The target is a PIN domain nuclease.

Target sequence: MASAERFLIDKSAHERLSRQSDVLDTWRDVLLQGRIGISWPTEIEILYSSRSAREYAEVKGTLADLYTWVGEPDDVGRLVLGLQEKLCGKGLRRSAGAVDPLVSVIAEANQLTVLHYDRDFETIASITGQPTRWLAQPGGLD

Starting binder sequence: MTKEELNKLFDEFLEIQKKYKENKNSDKLSEILKEAIDILNKIIDAYLEDAKNGKEVEYFEKSKKYSIESLQNMKLDFKIELLRELQ

The two are predicted to dock like this:
């Protein structure tokens, strides 16, 4: 029997999953099975909006309870720079920011599907060939 | 965990659910949610420990039986609501 698919969530998907109950209901069983992971680039983006040290600690603890933590590969810097170079060389500079390629590299190294609501991950996957999944049909949550 | 200790945790959970209902619009909501999650974690941990040892977990039931799945779903709902309060 094939293993159940595992995911690495990005900020765009986290925001919709946490704020919209129909989205939460769709992904509830996957979440409860521990199949949705989070890595530090996404944690940094979410925690950046914290307004106090207390809020920061509370949000960080809640994220750790909600998602499975996923570590980066040892050579993450080299991999991200290489991906960024490929994206820029193909005229895809908009997708060559810092965070989206980091999430993509970590997901690929851990054999996780990127769970997102941000077209940039589809653009990155056009280069890497890695699996991605829209949290919901594009445009359906707007 | 003894039956008496588990029943005490369920009593605490019922009390925190009452506080939650009474405080849905107050500045105390996030603390109540954290307390509910903490109590649920203790109850869930007791279930998982007994399952690991091959024991059935006996739990308090007034009008329905709590399964591990239902407890985990309630905890998830509280965690999501807590995130909404903090963001």
């Amino acid at each position: 029997m094939a293993s159940a698919e595992r995911f690495l969530i990005d900020k765009s998907a986290h925001e919709r999953l946490s704020r919209q109950s129909d989205v939460l209901d769709t992904w509830r069983d996957v979440l409860l099975q521990g199949r949705i992971g989070i890595s530090w680039p996404t944690e940094i983006e979410i925690l950046y909006s914290s307004r106090s040290a207390r809020e920061y600690a509370e949000v960080k603890g809640t994220l750790a309870d909600l998602y499975t933590w996923v570590g980066e590969p040892d050579d993450v810097g080299r991999l991200v720079l290489g991906l960024q170079e490929k994206l820029c060389g193909k005229g895809l500079r908009r997708s060559a920011g810092a965070v989206d390629p980091l999430v993509s590299v970590i997901a690929e190294a851990n054999q996780l599907t990127v769970l997102h609501y941000d077209r940039d991950f589809e653009t990155i996957a056009s280069i890497t060939g890695q699996p991605t999944r829209w949290l919901a049909q594009p445009g359906g949550l707007d | 965990m003894t039956k008496e200790e588990l029943n005490k945790l369920f009593d605490e959970f019922l009390e925190i659910q009452k506080k939650y209902k009474e405080n849905k619009n107050s500045d105390k909501l996030s603390e109540i949610l954290k307390e509910a999650i903490d109590i649920l974690n203790k109850i869930i941990d007791a279930y998982l420990e007994d399952a690991k040892n091959g024991k059935e977990v006996e739990y308090f039931e007034k009008s329905k039986k709590y399964s591990i799945e239902s407890l985990q779903n309630m905890k998830l709902d509280f965690k999501i609501e807590l995130l909404r309060e903090l963001q």

All structures and binding outcomes described here are computed predictions, not measurements.

## Variant 1: positions 83 and 86

L83->F/L86->Y, in the binder's third helix, is expected to reduce affinity relative to the starting design. F83 reaches beyond target T62 to H14, V59 and L63, while Y86 hydrogen-bonds to target E58. The added contacts do not explain the loss, though a rigid ring may fit poorly at 83.

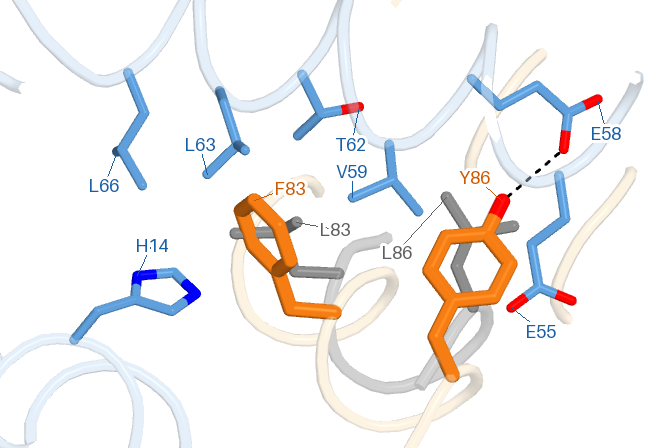
L83->F/L86->Y near target H14, E58, V59 and T62, with old side chains gray, new ones orange and target residues blue. Each close-up shows one of several predicted models, with close polar atoms joined by dashes; some don't hold up in repeat predictions, and the text doesn't count them.

## Variant 2: positions 77 and 84

D77->L/R84->L is expected to reduce affinity sharply, and the complex cannot be reliably modelled. Leucine can replace neither D77's salt bridge to target R28 nor R84's hydrogen bond to the target's S18 backbone. Either loss could be responsible.

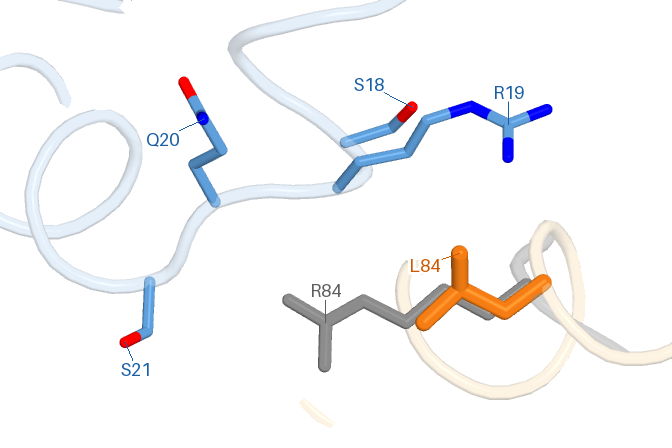
R84->L near target S18 and R19, laid onto the earlier pose.

## Variant 3: positions 72 and 83

With Q72->L/L83->I, expected affinity is essentially unchanged. Binder residue 72 only grazes target L32 in either form. I83 adds target V59 and L63 to its T62 contact, without evident benefit.

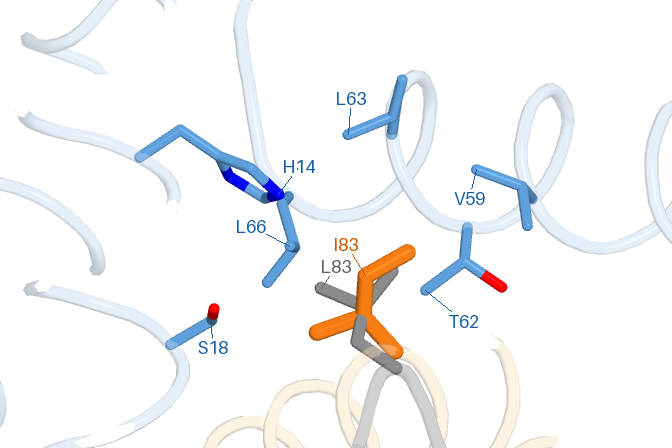
L83->I near target V59, T62 and L63.

## Variant 4: positions 51, 79 and 86

A51->K/K79->L/L86->Y is expected to enhance affinity and becomes the best design so far. L79 gives up lysine's hydrogen bond to the target's D65 backbone but lies against T62, D65 and L66. Y86 adds contact with target E55 and a hydrogen bond to E58, while residue 51 makes no lasting target contact.

Binder N41 and K75 now also engage target D65, and binder Q87 hydrogen-bonds to target S18. No single swap can be credited, particularly as Y86 also appeared in variant 1.

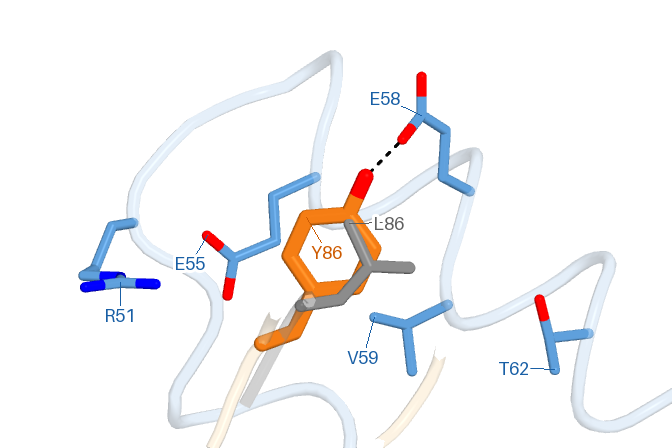
L86->Y near target E55, E58 and V59.

## Variant 5: positions 73 and 76

A large reduction in affinity is expected from N73->F/L76->Y, which yields no dependable binding geometry. F73 cannot keep asparagine's hydrogen bond to target R28. Tyrosine may also be too bulky for L76's place among target L24, R28, L31 and L32.

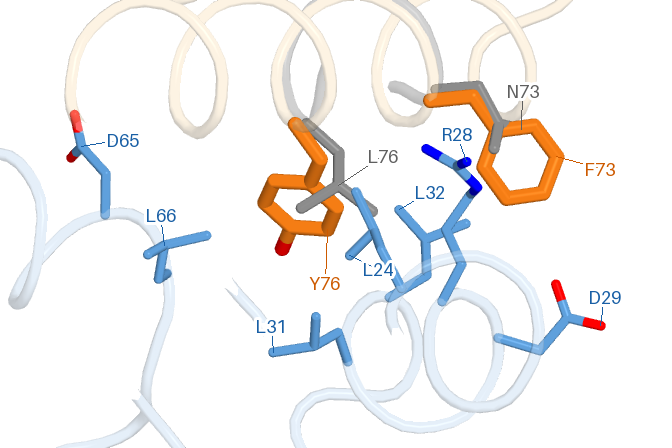
N73->F/L76->Y near target L24, R28, L31 and L32.

## Variant 6: positions 41 and 84

N41->R/R84->K should leave affinity about the same. In the binder's second helix, R41 turns a hydrogen bond with target D65 into a salt bridge. K84 trades the bond to the target's S18 backbone for contact with R19, so that bond appears dispensable here.

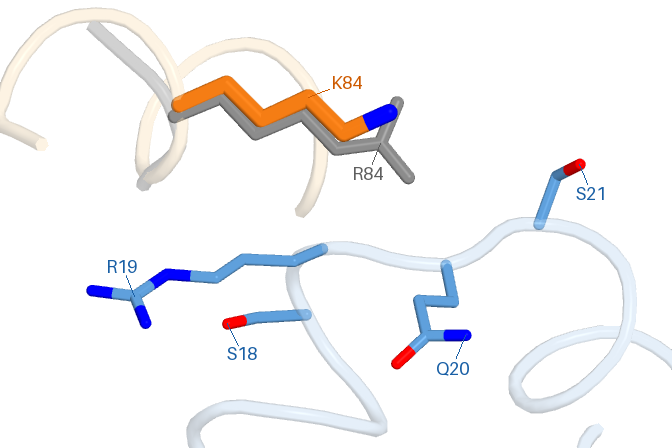
R84->K near target S18 and R19.

## Variant 7: positions 79 and 80

L79->F/I80->M is expected to reduce affinity. F79 touches the same target residues as leucine, and M80 adds target L17 to S18, L24 and L66. Binder N41 and K75 lose their bonds to target D65, however, suggesting that the new shapes disturb neighbouring polar pairs.

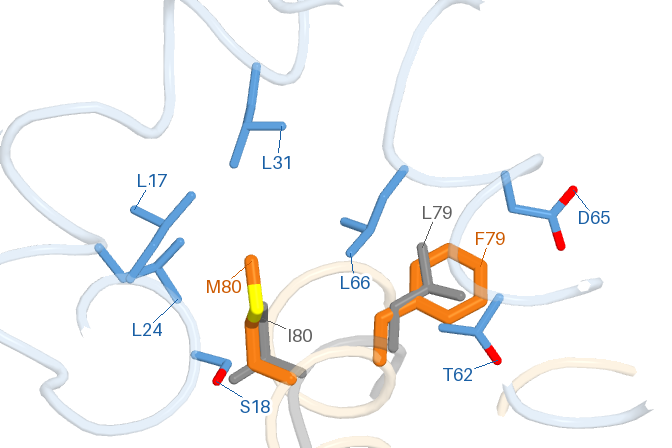
L79->F/I80->M near target L17, L24, D65 and L66.

## Variant 8: positions 73 and 82

Expected affinity falls with N73->I/L82->Y. I73 cannot hydrogen-bond to target R28 and only brushes it. Y82, replacing a peripheral leucine, hydrogen-bonds to target E58, but binder Y86 loses its own bond there and binder K34 no longer rests against it. The new tyrosine seems to compete for an already occupied partner.

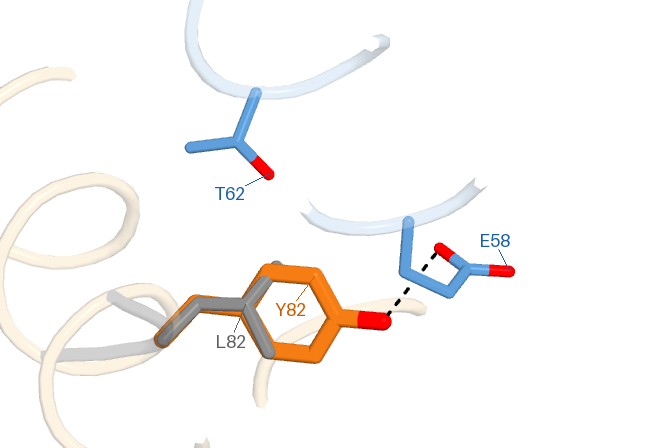
L82->Y near target E58 and T62.

## Variant 9: positions 34, 76 and 80

K34->T/L76->W/I80->M is expected to reduce affinity greatly, leaving the binder's placement uncertain. T34 cannot form lysine's salt bridge to target E58, and tryptophan may crowd the target leucines around binder position 76. Neither effect can be separated from that of M80.

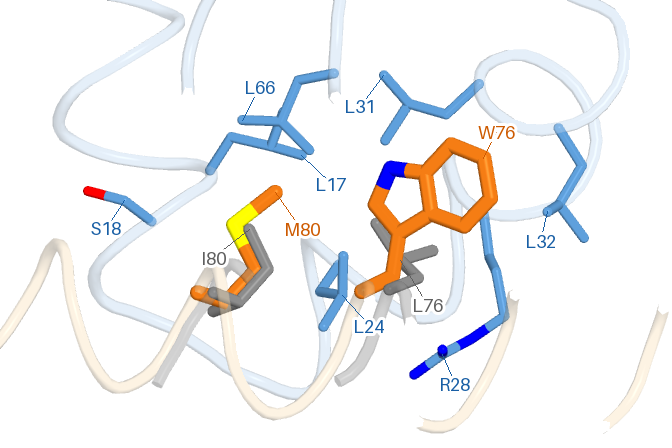
L76->W/I80->M near target L24, L31, L32 and L66.

## Variant 10: positions 76 and 86

For L76->W/Y86->N, expected affinity drops steeply, and no trustworthy complex emerges. Asparagine is probably too short to cover target E55, E58 and V59 as Y86 does. Every variant with an aromatic at binder position 76 has fared similarly, suggesting limited room there.

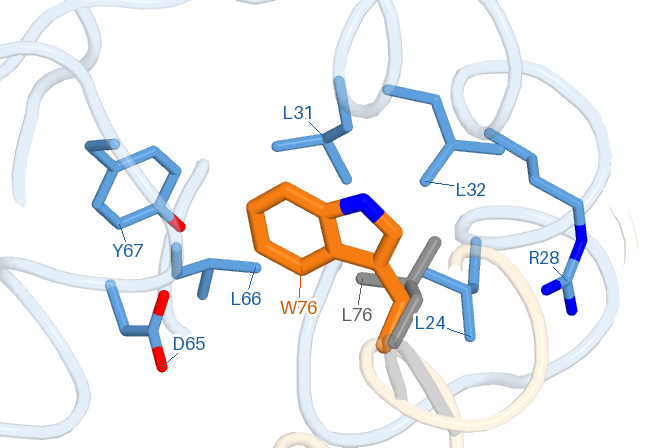
L76->W near target R28, L31 and L32, laid onto the earlier pose.

## Variant 11: positions 77, 79 and 86

D77->G/L79->K/Y86->L is expected to reduce affinity markedly, and the binder docks differently. G77 has no salt bridge to target R28, K79 moves to target S21 and L24, and L86 loses lasting contact. Since K79 and L86 both supported the starting pose, glycine is the likeliest cause, perhaps also by loosening the helix.

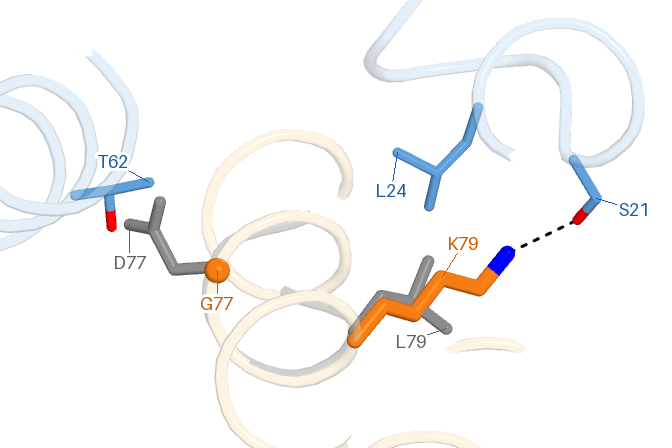
D77->G/L79->K near target S21, L24 and T62, with the old binder laid onto the new pose.

## Variant 12: positions 41 and 76

N41->S/L76->D brings a large expected reduction in affinity. D76 makes only glancing contact with target L31, L32 and L66, and binder residues 41 and 75 lose their bonds to target D65. A carboxylate is costly to strip of water, so it probably suits this leucine-rich patch poorly.

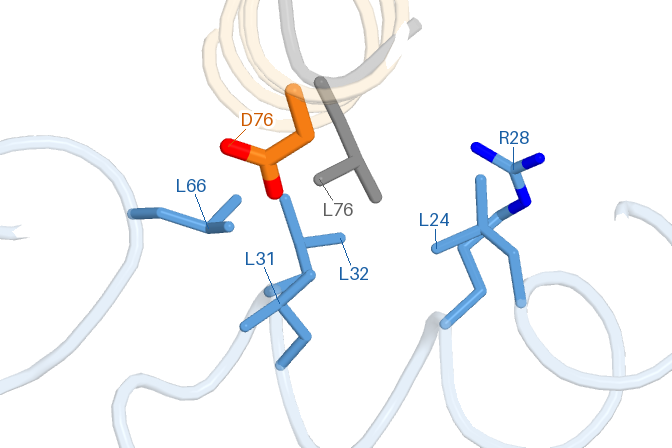
L76->D near target L24, R28, L31 and L32.

## Variant 13: positions 73, 80 and 84

N73->K/I80->S/R84->L is expected to reduce affinity substantially. K73 touches target L32 instead of hydrogen-bonding to R28, and L84 falls out of contact. The small, polar S80 keeps target L24 but loses S18 and L66. Binder L79 and L83 also leave target T62, suggesting a less well seated helix despite new hydrogen bonds from binder Q87.

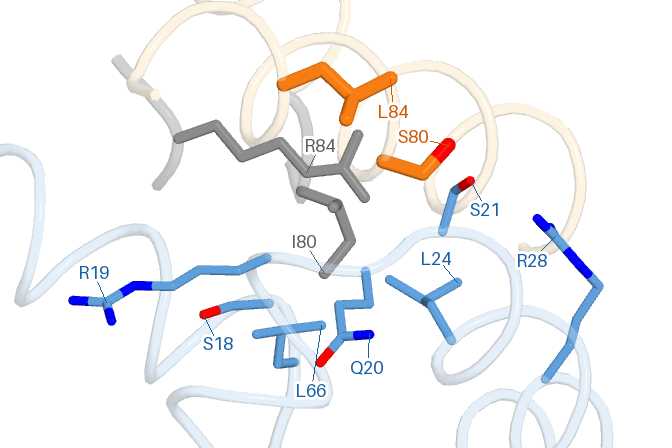
I80->S/R84->L near target S18, L24 and L66.

## Variant 14: positions 41, 79 and 86

Little change in affinity is expected from N41->G/L79->N/Y86->R. G41 loses the hydrogen bond to target D65, while N79 forms one but gives up target L66. R86 still covers target E55, E58 and V59, adding a salt bridge to E58 and a hydrogen bond to T62. Gains and losses may cancel.

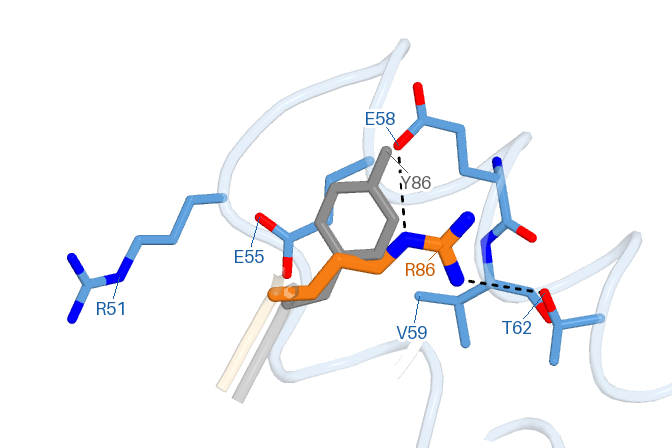
Y86->R near target E55, E58, V59 and T62.

## Variant 15: positions 79 and 83

L79->M/L83->M is expected to enhance affinity and is carried forward as the best design so far. M79 retains target T62, D65 and L66, while M83 extends from target T62 to H14 and V59. Binder L76 and Y86 shed some contacts. F83 reached similar residues in variant 1, so methionine's flexibility may matter more than reach, though neither swap is tested alone.

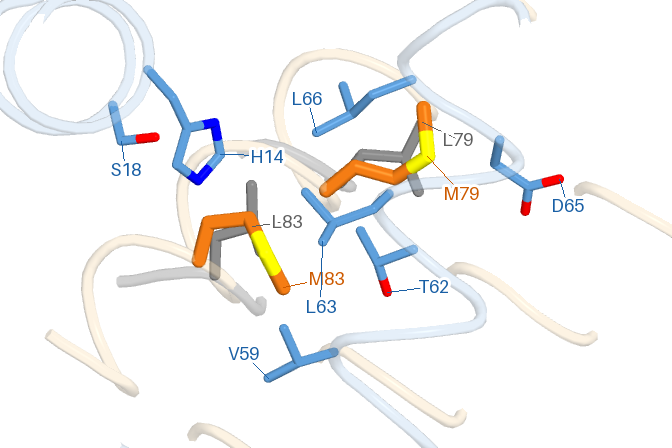
L79->M/L83->M near target H14, V59, T62 and L66.

## Variant 16: positions 77 and 86

With D77->P/Y86->L, expected affinity is much reduced, and the docking is unreliable. Proline removes the salt bridge to target R28 and tends to break helices. Leucine cannot supply Y86's hydrogen bond to target E58.

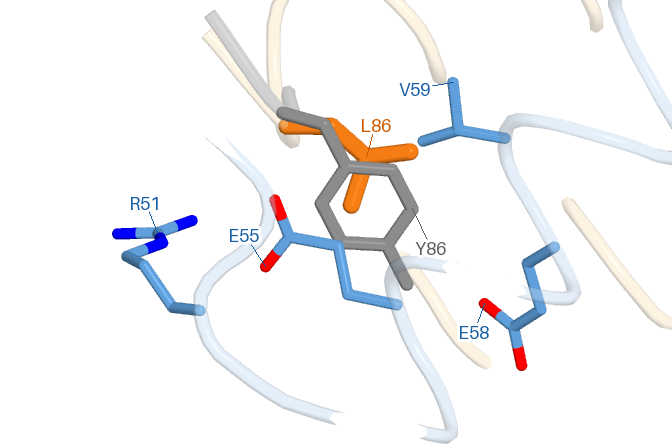
Y86->L near target E55, E58 and V59, laid onto the earlier pose.

## Variant 17: positions 27 and 69

D27->S/E69->K is expected to leave affinity about where it was. Residue 27, in a binder loop, has no lasting target contact in either form. K69 gains a salt bridge to target D29, but such pairs at an interface's edge often add little because water competes for both charges.

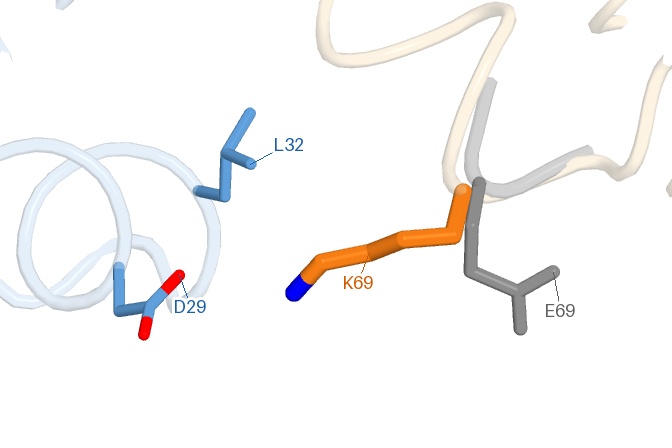
E69->K near target D29 and L32.

## What the predictions favor

The best design overall is variant 15, which carries A51->K/K79->M/L83->M/L86->Y relative to the start. It is expected to enhance affinity greatly over that design, and its interface is modelled with confidence.

Final binder sequence: MTKEELNKLFDEFLEIQKKYKENKNSDKLSEILKEAIDILNKIIDAYLEDKKNGKEVEYFEKSKKYSIESLQNMKLDFMIELMREYQ

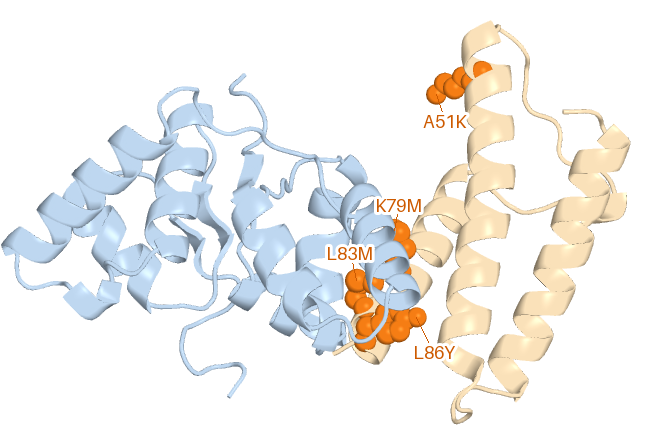
The final complex, with the target pale blue, the binder pale orange and side chains that differ from the start as orange spheres.

The binder's third helix carries most of the interface. Because swaps always come in groups, each preference is an inference. The predictions favor aliphatic side chains along its middle: L76 against target R28 and L32, I80 against target S18, L24 and L66, and flexible methionines at 79 and 83 around target T62.

Polar partners flank this core. Binder N73 and D77 engage target R28, and every variant replacing either has lower expected affinity. Binder K75 and N41 meet target D65, although position 41 can vary. Position 84 appears to suit arginine or lysine near target S18 and R19, and position 86 a long hydrogen-bond donor, tyrosine or arginine, facing target E58.

The predictions argue against aromatics at binder positions 76, 79 and 83, an acid at 76, a small polar residue at 80, leucine at 84, and a further tyrosine competing for target E58. Above all, they favor keeping the contacts around target R28 and its neighbouring leucines over adding salt bridges at the rim.